# Shaping a minibinder for a DMP19 domain protein

The starting design is a 94-residue helical minibinder that lays its second and third helices against a DNA mimic protein DMP19 C-terminal domain-containing protein from Burkholderiales. Every structure and outcome here is computed, and none comes from an experiment.

Target: MTQSLSERASEISTAEVKKVDGDVFKLPEAFQTVVVIETAQGIIDNGGLEYFFESDFLSKPPYAFFVDVFRRIGAEGVAHCIEAASRMFPFPDAHLYEGKRQLWLDSVKHDETHEFVGLSRRACGDESVFRKLADYVEKNRHAFDGV

Starting design: MSKEEKKKVEKRAKQIREVIKEVKKVLENPNEGNFRIAEFFLNKHGLHKPYKKLKAIAKKFTKLSEEELEELIEEVLDELEEYLDELEELLKKS

Predicted starting complex, target first:
């Protein structure tokens, strides 16, 4: 059975997460990119930006990190949505404070006119993200062919 | 079930099996590293309810008895295994 490069890259990159105990900052850039995009967009596709901002990520990366990775693959639409939404928290360093994030998210998630909800809808189900990730993997296949 | 629907169900079943494997490792050896990995897979695959459950367990596991901890983790596993059984039953009908 033949496995596509994208499928192989996903499996390899995910296995590397175990070697670093979930600390995605320690991953080589190609593996990091695959893991971060698959994880973030997977969460967003299942529950919008609400689920994404409810999540705690190991090593507690600032949201600018996720924005940078989405921009790395050219996924500007979702990158913008994460960036704009992350700036709406009424306290600094939102990535560090799960409880404060949850309280704020609870306060806005029921308001369909709130900009957060609009950004969440735009990010959810953006079909270009996984296509752009596949393009990134093809351009960086040397990182995945040796494993 | 259409060919495309069958592929989606097969992919989901594979994801759930992967997650169950990691949660079982937590049950066998509850430590911070194993919790981190299991939480990562739950979150990655959008399993939000069991993700929140396991995260809550992880925050207090050193304060729980072995029996309490086992019961809580087994509840997460039971939910995941029930979901997998549903997916596998759908595949048998195709």
């Amino acid at each position: 059975m033949t496995q596509s490069l994208s499928e192989r890259a996903s499996e390899i990159s995910t296995a590397e997460v175990k070697k670093v105990d979930g600390d995605v900052f320690k991953l080589p850039e190609a593996f990091q990119t695959v893991v971060v995009i698959e994880t973030a967009q997977g969460i967003i596709d299942n529950g919008g930006l609400e689920y994404f901002f409810e999540s705690d990520f190991l090593s507690k990366p600032p949201y600018a990190f996720f924005v940078d990775v989405f921009r790395r693959i050219g996924a500007e639409g979702v990158a913008h949505c994460i960036e704009a939404a992350s700036r709406m928290f009424p306290f600094p360093d939102a990535h560090l404070y799960e409880g404060k994030r949850q309280l704020w998210l609870d306060s806005v998630k029921h308001d369909e006119t709130h900009e957060f909800v609009g950004l969440s809808r735009r990010a959810c189900g953006d079909e270009s993200v996984f296509r752009k990730l596949a393009d990134y993997v093809e351009k960086n296949r040397h990182a995945f062919d040796g494993v | 079930m259409s060919k495309e629907e069958k592929k989606k169900v097969e992919k989901r079943a594979k994801q759930i099996r992967e997650v169950i494997k990691e949660v079982k490792k937590v049950l066998e050896n509850p430590n911070e590293g194993n919790f981190r990995i299991a939480e990562f897979f739950l979150n990655k695959h959008g399993l939000h309810k069991p993700y929140k459950k396991l995260k809550a367990i992880a925050k207090k596991f050193t304060k729980l008895s072995e029996e309490e901890l086992e019961e809580l983790i087994e509840e997460v596993l039971d939910e995941l295994e029930e979901y997998l059984d549903e997916l596998e039953e759908l595949l048998k009908k195709s």

On binder helix 2, Ile37, Phe40 and Phe41 cover a patch formed by target Thr14, Val17, Lys18, Asp21 and Val35, while Lys44 pairs with target Glu38. Helix 3 meets target Tyr51 and the stretch from Glu54 to Asp56. Helix 1 adds salt bridges to target Glu11 and Lys18. Every change below is made in the binder, and each mutant is compared with the running best.

## Mutant 1

Problem: What happens on changing isoleucine 37 to valine and glutamate 39 to leucine in helix 2, with histidine 48 to tyrosine in helix 3?

Solution: The mutant underperforms badly in silico, so the starting design stays. Ile37 originally rests on target Lys18 and Asp21, His48 touches target Tyr51 and hydrogen-bonds to Glu54, and Glu39 has no stable partner. No reliable binding arrangement emerges, leaving no new contacts to explain the drop.

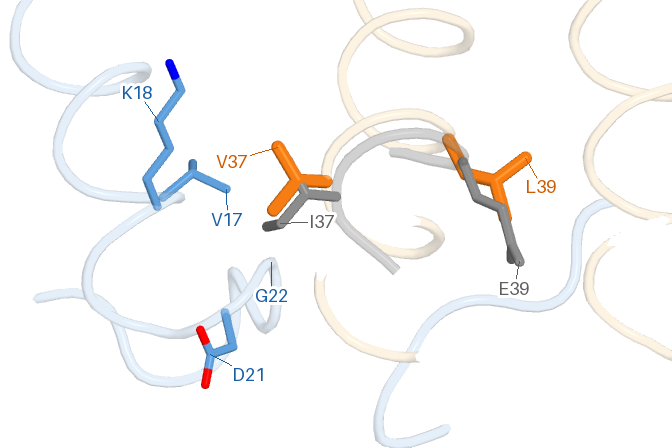
Isoleucine 37 to valine and glutamate 39 to leucine near target Val17, Lys18 and Asp21, with old side chains gray, new ones orange and target residues blue. Dashes in these pictures mark polar contacts in a single prediction; some don't hold up in repeat predictions, and the text doesn't count them.

## Mutant 2

Problem: How does the design respond to glutamate 39 to leucine, asparagine 43 to glutamine and, in helix 3, alanine 58 to tyrosine?

Solution: Predicted binding is stronger, and this becomes the running best. Leu39 finds a nonpolar partner in target Leu58. Asn43 lay against target Ile43 and hydrogen-bonded to Ser55, whereas the longer Gln43 reaches target Phe57. Binder Tyr58, like the alanine, makes no lasting contact. Hydrogen bonds form to the backbone of target Asp21 and Asp56, while polar links to Glu11 and Glu54 disappear. Better coverage of the target's hydrophobic loop residues may outweigh those losses.

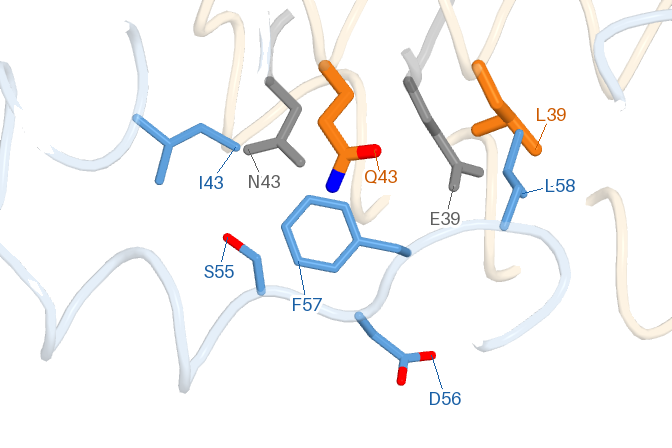
Asparagine 43 to glutamine and glutamate 39 to leucine beside target Ile43, Phe57 and Leu58.

## Mutant 3

Problem: What follows from glutamate 22 to leucine in helix 1, with phenylalanine 40 to asparagine and phenylalanine 41 to isoleucine in helix 2?

Solution: The predicted effect is strongly negative, and mutant 2 stays. The changes remove a salt bridge to target Lys18, a ring against target Val17, Val24 and Val35, and another against Thr14 and Lys18. The new placement is uncertain, but polar asparagine plausibly suits the valine patch poorly.

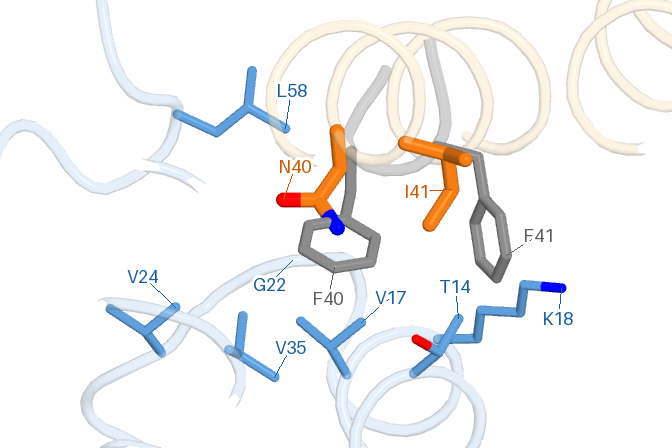
Phenylalanine 40 to asparagine and phenylalanine 41 to isoleucine near target Thr14, Val17, Lys18, Val24 and Val35.

## Mutant 4

Problem: What is the effect of glutamate 22 to arginine, lysine 25 to arginine and glutamine 43 to tyrosine?

Solution: The set is predicted to be highly deleterious and is dropped. No dependable complex is modelled. Binder Lys25 already sits near the like-charged target Lys18, and reversing the charge at 22 probably turns an attraction into further repulsion. Tyrosine may also be too bulky where Gln43 meets target Phe57.

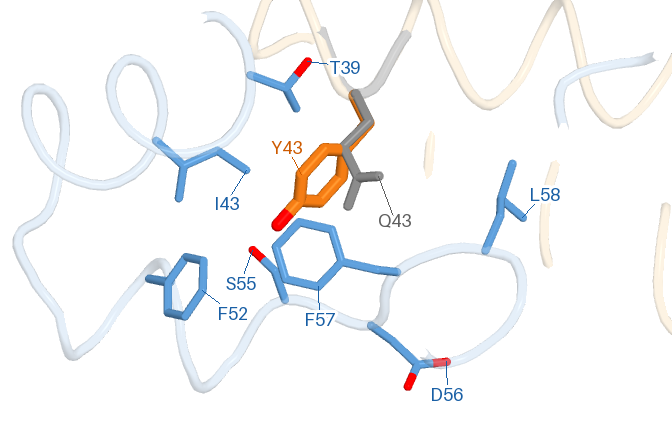
Glutamine 43 to tyrosine, overlaid on the earlier pose, near target Thr39, Ile43 and Phe57.

## Mutant 5

Problem: How do isoleucine 37 to phenylalanine and, in helix 3, lysine 55 to arginine fare?

Solution: Predicted binding is weaker, so mutant 2 remains. Phe37 contacts target Val17 and Lys18 but gives up Asp21, and binder Phe41 loses Lys18, which suggests crowding. Arg55 trades the lysine's salt bridge and backbone hydrogen bond with target Asp56 for links to Glu98 and the Glu54 backbone. Binder His48 and Lys59 also gain polar contacts, evidently without compensating.

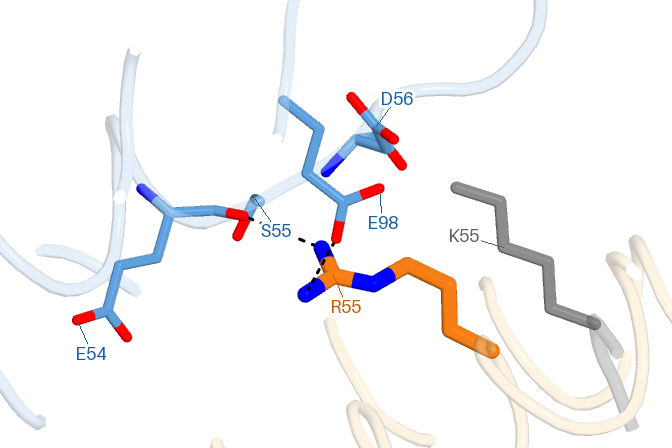
Lysine 55 to arginine among target Glu54, Ser55, Asp56 and Glu98.

## Mutant 6

Problem: What comes of isoleucine 37 to valine with glutamine 43 to methionine?

Solution: The pair is predicted to be neutral, and mutant 2 is kept. Val37 retains target Lys18 and Asp21, so isoleucine's extra carbon seems unnecessary. Met43, flexible and unbranched like glutamine, keeps target Phe57 and adds Ile43 and Ser55, while binder Tyr51 settles against target Asp56. The added contacts bring no clear gain.

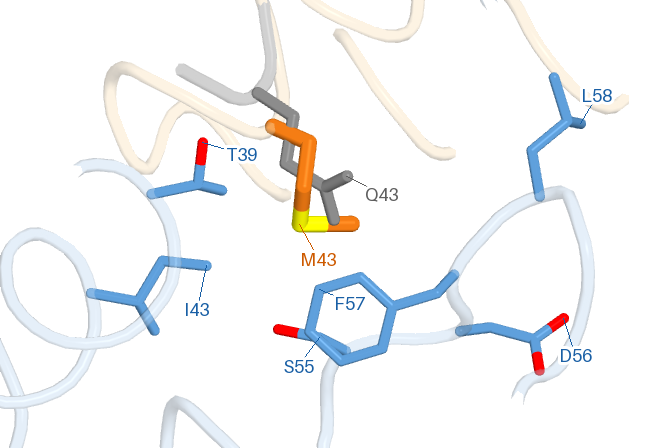
Glutamine 43 to methionine beside target Ile43, Ser55 and Phe57.

## Mutant 7

Problem: What results from leucine 39 to methionine, phenylalanine 40 to alanine and, in helix 3, tyrosine 51 to leucine?

Solution: Predicted binding is much weaker, and the changes are discarded. With no trustworthy pose, the reasons are inferred from the old contacts. Alanine is probably too small to cover the target valines, and leucine has no hydroxyl to replace binder Tyr51's hydrogen bond to the target Asp56 backbone. The effect of methionine near target Leu58 is unknown.

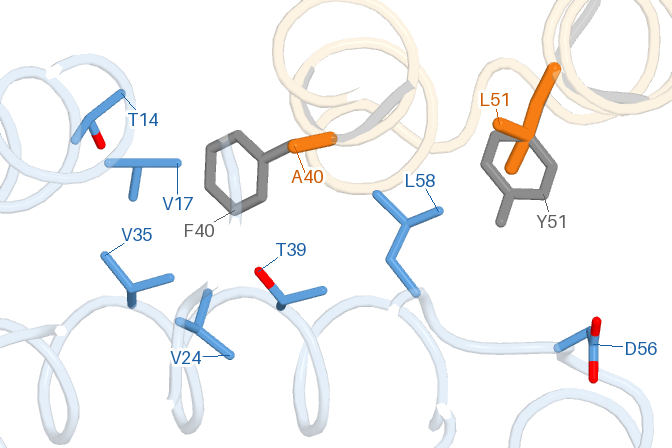
Phenylalanine 40 to alanine and tyrosine 51 to leucine, overlaid on the earlier pose, near target Val17, Val24, Val35 and Asp56.

## Mutant 8

Problem: How does helix 2 take isoleucine 37 to serine and phenylalanine 40 to aspartate?

Solution: This mutant underperforms by a wide margin in silico, leaving mutant 2 in place. Its position on the target is unresolved. Serine offers little nonpolar surface to target Lys18, and burying a charged aspartate against the target valines would likely be costly.

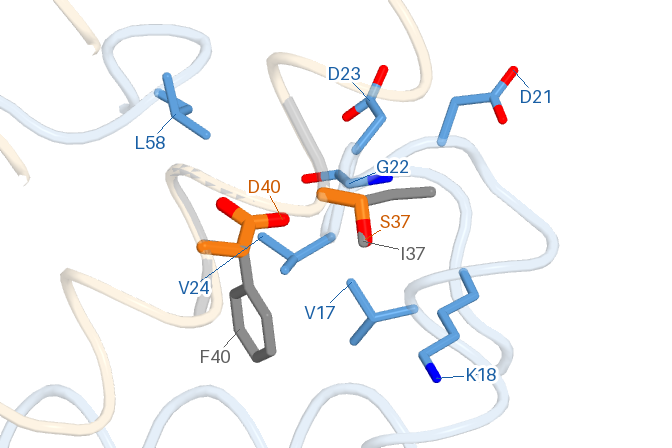
Phenylalanine 40 to aspartate and isoleucine 37 to serine, overlaid on the earlier pose, near target Val17, Lys18, Asp21 and Val24.

## Mutant 9

Problem: What do glycine 33 to alanine and phenylalanine 41 to tyrosine, both in helix 2, do?

Solution: The predicted effect is positive, making this the running best. Gly33 only grazes target Asp21, but alanine's methyl group rests against it, and alanine generally stabilizes helices better. Tyr41 preserves the ring contact with target Thr14 and Lys18, and binder Lys14 regains its salt bridge to target Glu11. Either change could be responsible.

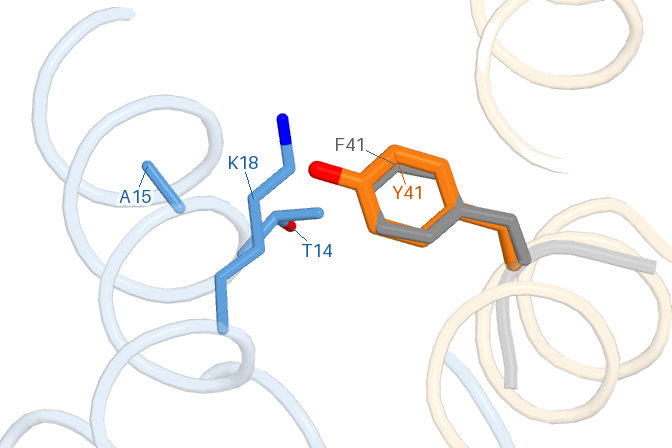
Phenylalanine 41 to tyrosine beside target Thr14, Ala15 and Lys18.

## Mutant 10

Problem: What happens with isoleucine 37 to leucine, leucine 39 to tyrosine and glutamine 43 to lysine?

Solution: The combination is predicted to be severely deleterious, so mutant 9 stays. No convincing pose is found. Lysine would bring a charge to where Gln43 lies against target Thr39 and Phe57. Tyrosine may crowd target Leu58, and leucine's different branching may fit less well against target Lys18 and Asp21.

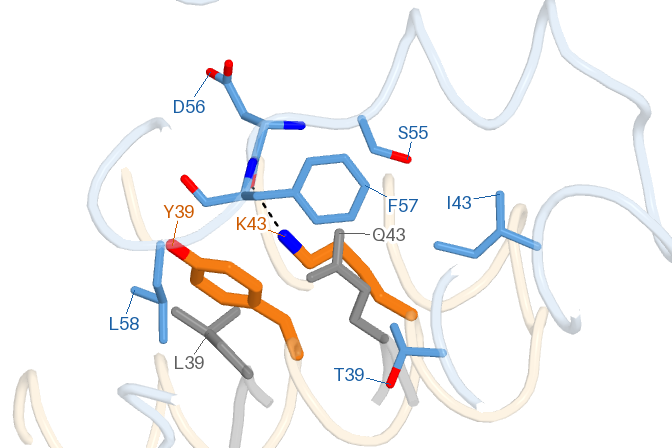
Glutamine 43 to lysine and leucine 39 to tyrosine near target Thr39, Phe57 and Leu58.

## Mutant 11

Problem: What is the result of glutamate 22 to proline, alanine 33 to proline and, in a loop, glycine 46 to lysine?

Solution: Predicted binding is far weaker, and the mutant is set aside. Proline lacks the backbone amide hydrogen that helices use, so it may distort helices 1 and 2 where they meet target Lys18 and Asp21. The salt bridge from Glu22 is also removed. Gly46 has no regular target contact but may help its loop turn. The complex is too uncertain to separate these causes.

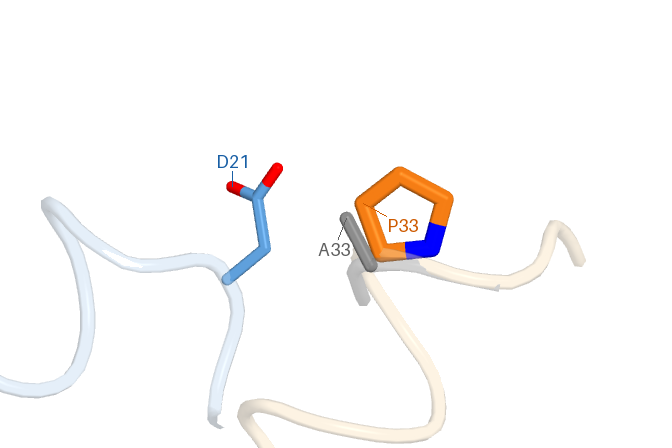
Alanine 33 to proline, overlaid on the earlier pose, beside target Asp21.

## Mutant 12

Problem: How do arginine 36 to asparagine and isoleucine 37 to arginine, neighbors in helix 2, perform?

Solution: Their predicted effect is sharply negative, and mutant 9 is retained. Arg36 only brushes target Asp21, Gly22, Leu58 and Ser59, so its contacts explain little. Arginine at 37 might pair with target Asp21, but would also put a positive charge beside Lys18. No reliable pose is available to check this.

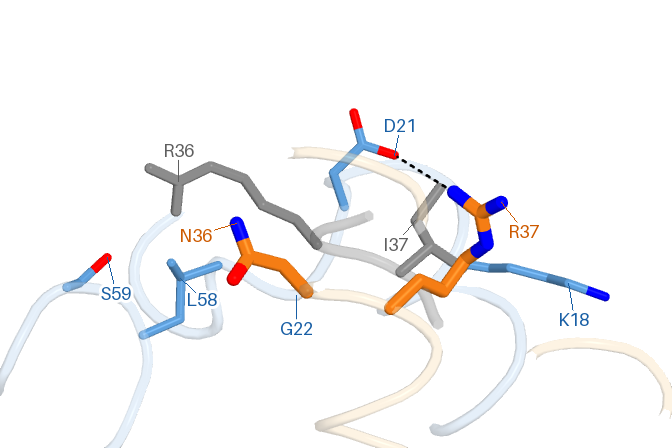
Arginine 36 to asparagine and isoleucine 37 to arginine near target Lys18, Asp21 and Leu58.

## Mutant 13

Problem: What follows from phenylalanine 40 to valine and, in a loop, leucine 64 to methionine?

Solution: The mutant greatly outperforms mutant 9 in silico and becomes the running best. Phe40 spans target Thr14, Val17, Val24 and Val35, whereas valine keeps just Val17 and Val24. Binder Tyr41 now hydrogen-bonds to the target Thr14 backbone. Perhaps a compact hydrophobic residue lets helix 2 seat better while still covering the patch, as alanine, asparagine and aspartate may not. Position 64 has no stable target contact before or after, though an indirect contribution remains possible.

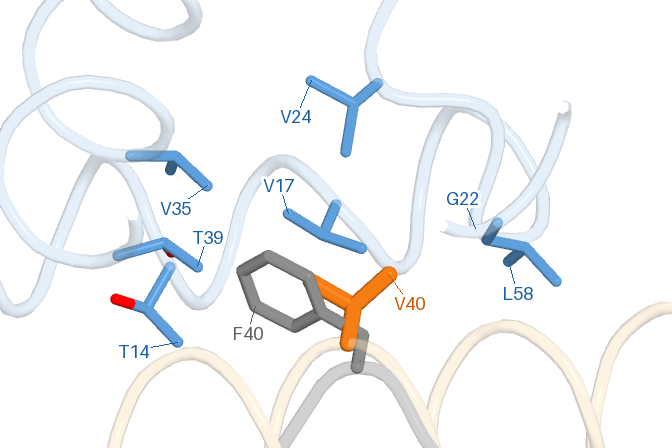
Phenylalanine 40 to valine among target Thr14, Val17, Val24 and Val35.

## Mutant 14

Problem: What is the effect of isoleucine 37 to valine, histidine 48 to tyrosine and lysine 55 to tyrosine?

Solution: The changes are predicted to be beneficial and are carried forward. Val37 keeps target Lys18 and Asp21. His48 touched and hydrogen-bonded to target Tyr51. The longer Tyr48 lies against target Ile43, Asn46 and Tyr51 and hydrogen-bonds to the backbone of Gly42 and Ile43. Tyr55 exchanges the lysine's polar links to target Asp56 for packing against Asp56 and Leu58, and binder Tyr58 now meets that leucine too. Broader aromatic coverage is a plausible cause. The same changes at 37 and 48 appear in mutant 1, so their value apparently depends on the surrounding sequence.

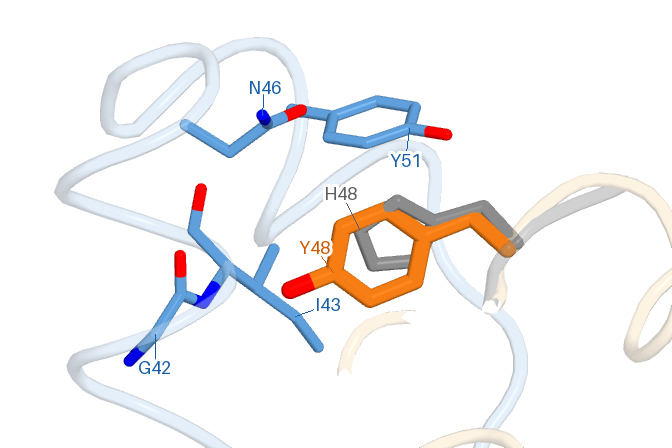
Histidine 48 to tyrosine beside target Gly42, Ile43, Asn46 and Tyr51.

## Mutant 15

Problem: What comes of lysine 7 to glutamate in helix 1 and tyrosine 41 to phenylalanine in helix 2?

Solution: Predicted binding is essentially unchanged, so mutant 14 stays. Lys7 has no consistent partner, and Glu7 only skims target Met1. Phe41 loses the hydrogen bond to the target Thr14 backbone but still covers Thr14 and Lys18, suggesting that the ring matters more than the hydroxyl.

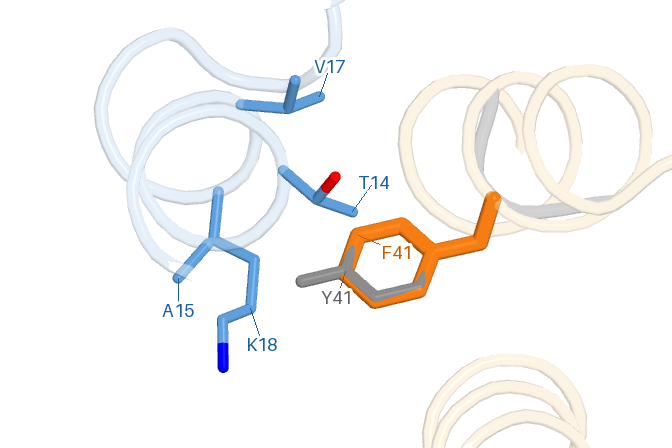
Tyrosine 41 to phenylalanine beside target Thr14, Val17 and Lys18.

## The final design

Mutant 14 is the overall best, combining the changes of mutants 2, 9, 13 and 14. Its interface is confidently modelled, and its predicted binding is much stronger than the starting design's.

Final design: MSKEEKKKVEKRAKQIREVIKEVKKVLENPNEANFRVALVYLQKHGLYKPYKKLYAIYKKFTKMSEEELEELIEEVLDELEEYLDELEELLKKS

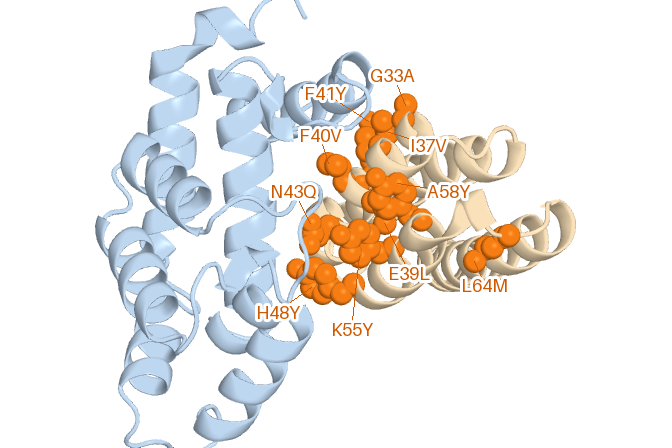
The final complex, with the target pale blue, the binder pale orange and side chains that differ from the start as orange spheres.

## What this target wants

Because the changes come in groups, these preferences are inferences. On binder helix 2, the predictions favor compact hydrophobic residues: alanine at 33 against target Asp21, valine or isoleucine at 37 against Lys18 and Asp21, leucine at 39 against Leu58, and valine at 40 against Val17 and Val24. Position 41 suits an aromatic ring over target Thr14 and Lys18, and position 43 suits glutamine or methionine beside target Phe57.

On helix 3, they favor tyrosines, with 48 reaching the backbone of target Gly42 and Ile43, 51 bonding to the Asp56 backbone, and 55 and 58 covering Leu58. Binder Lys11, Lys14, Glu22 and Lys44 supply opposite charges to target Glu7, Glu11, Lys18 and Glu38, respectively.

The predictions weigh against polar or tiny residues at 40, polar or bulkier ones at 37, lysine or tyrosine at 43, prolines in the contacting helices, and added positive charge near target Lys18.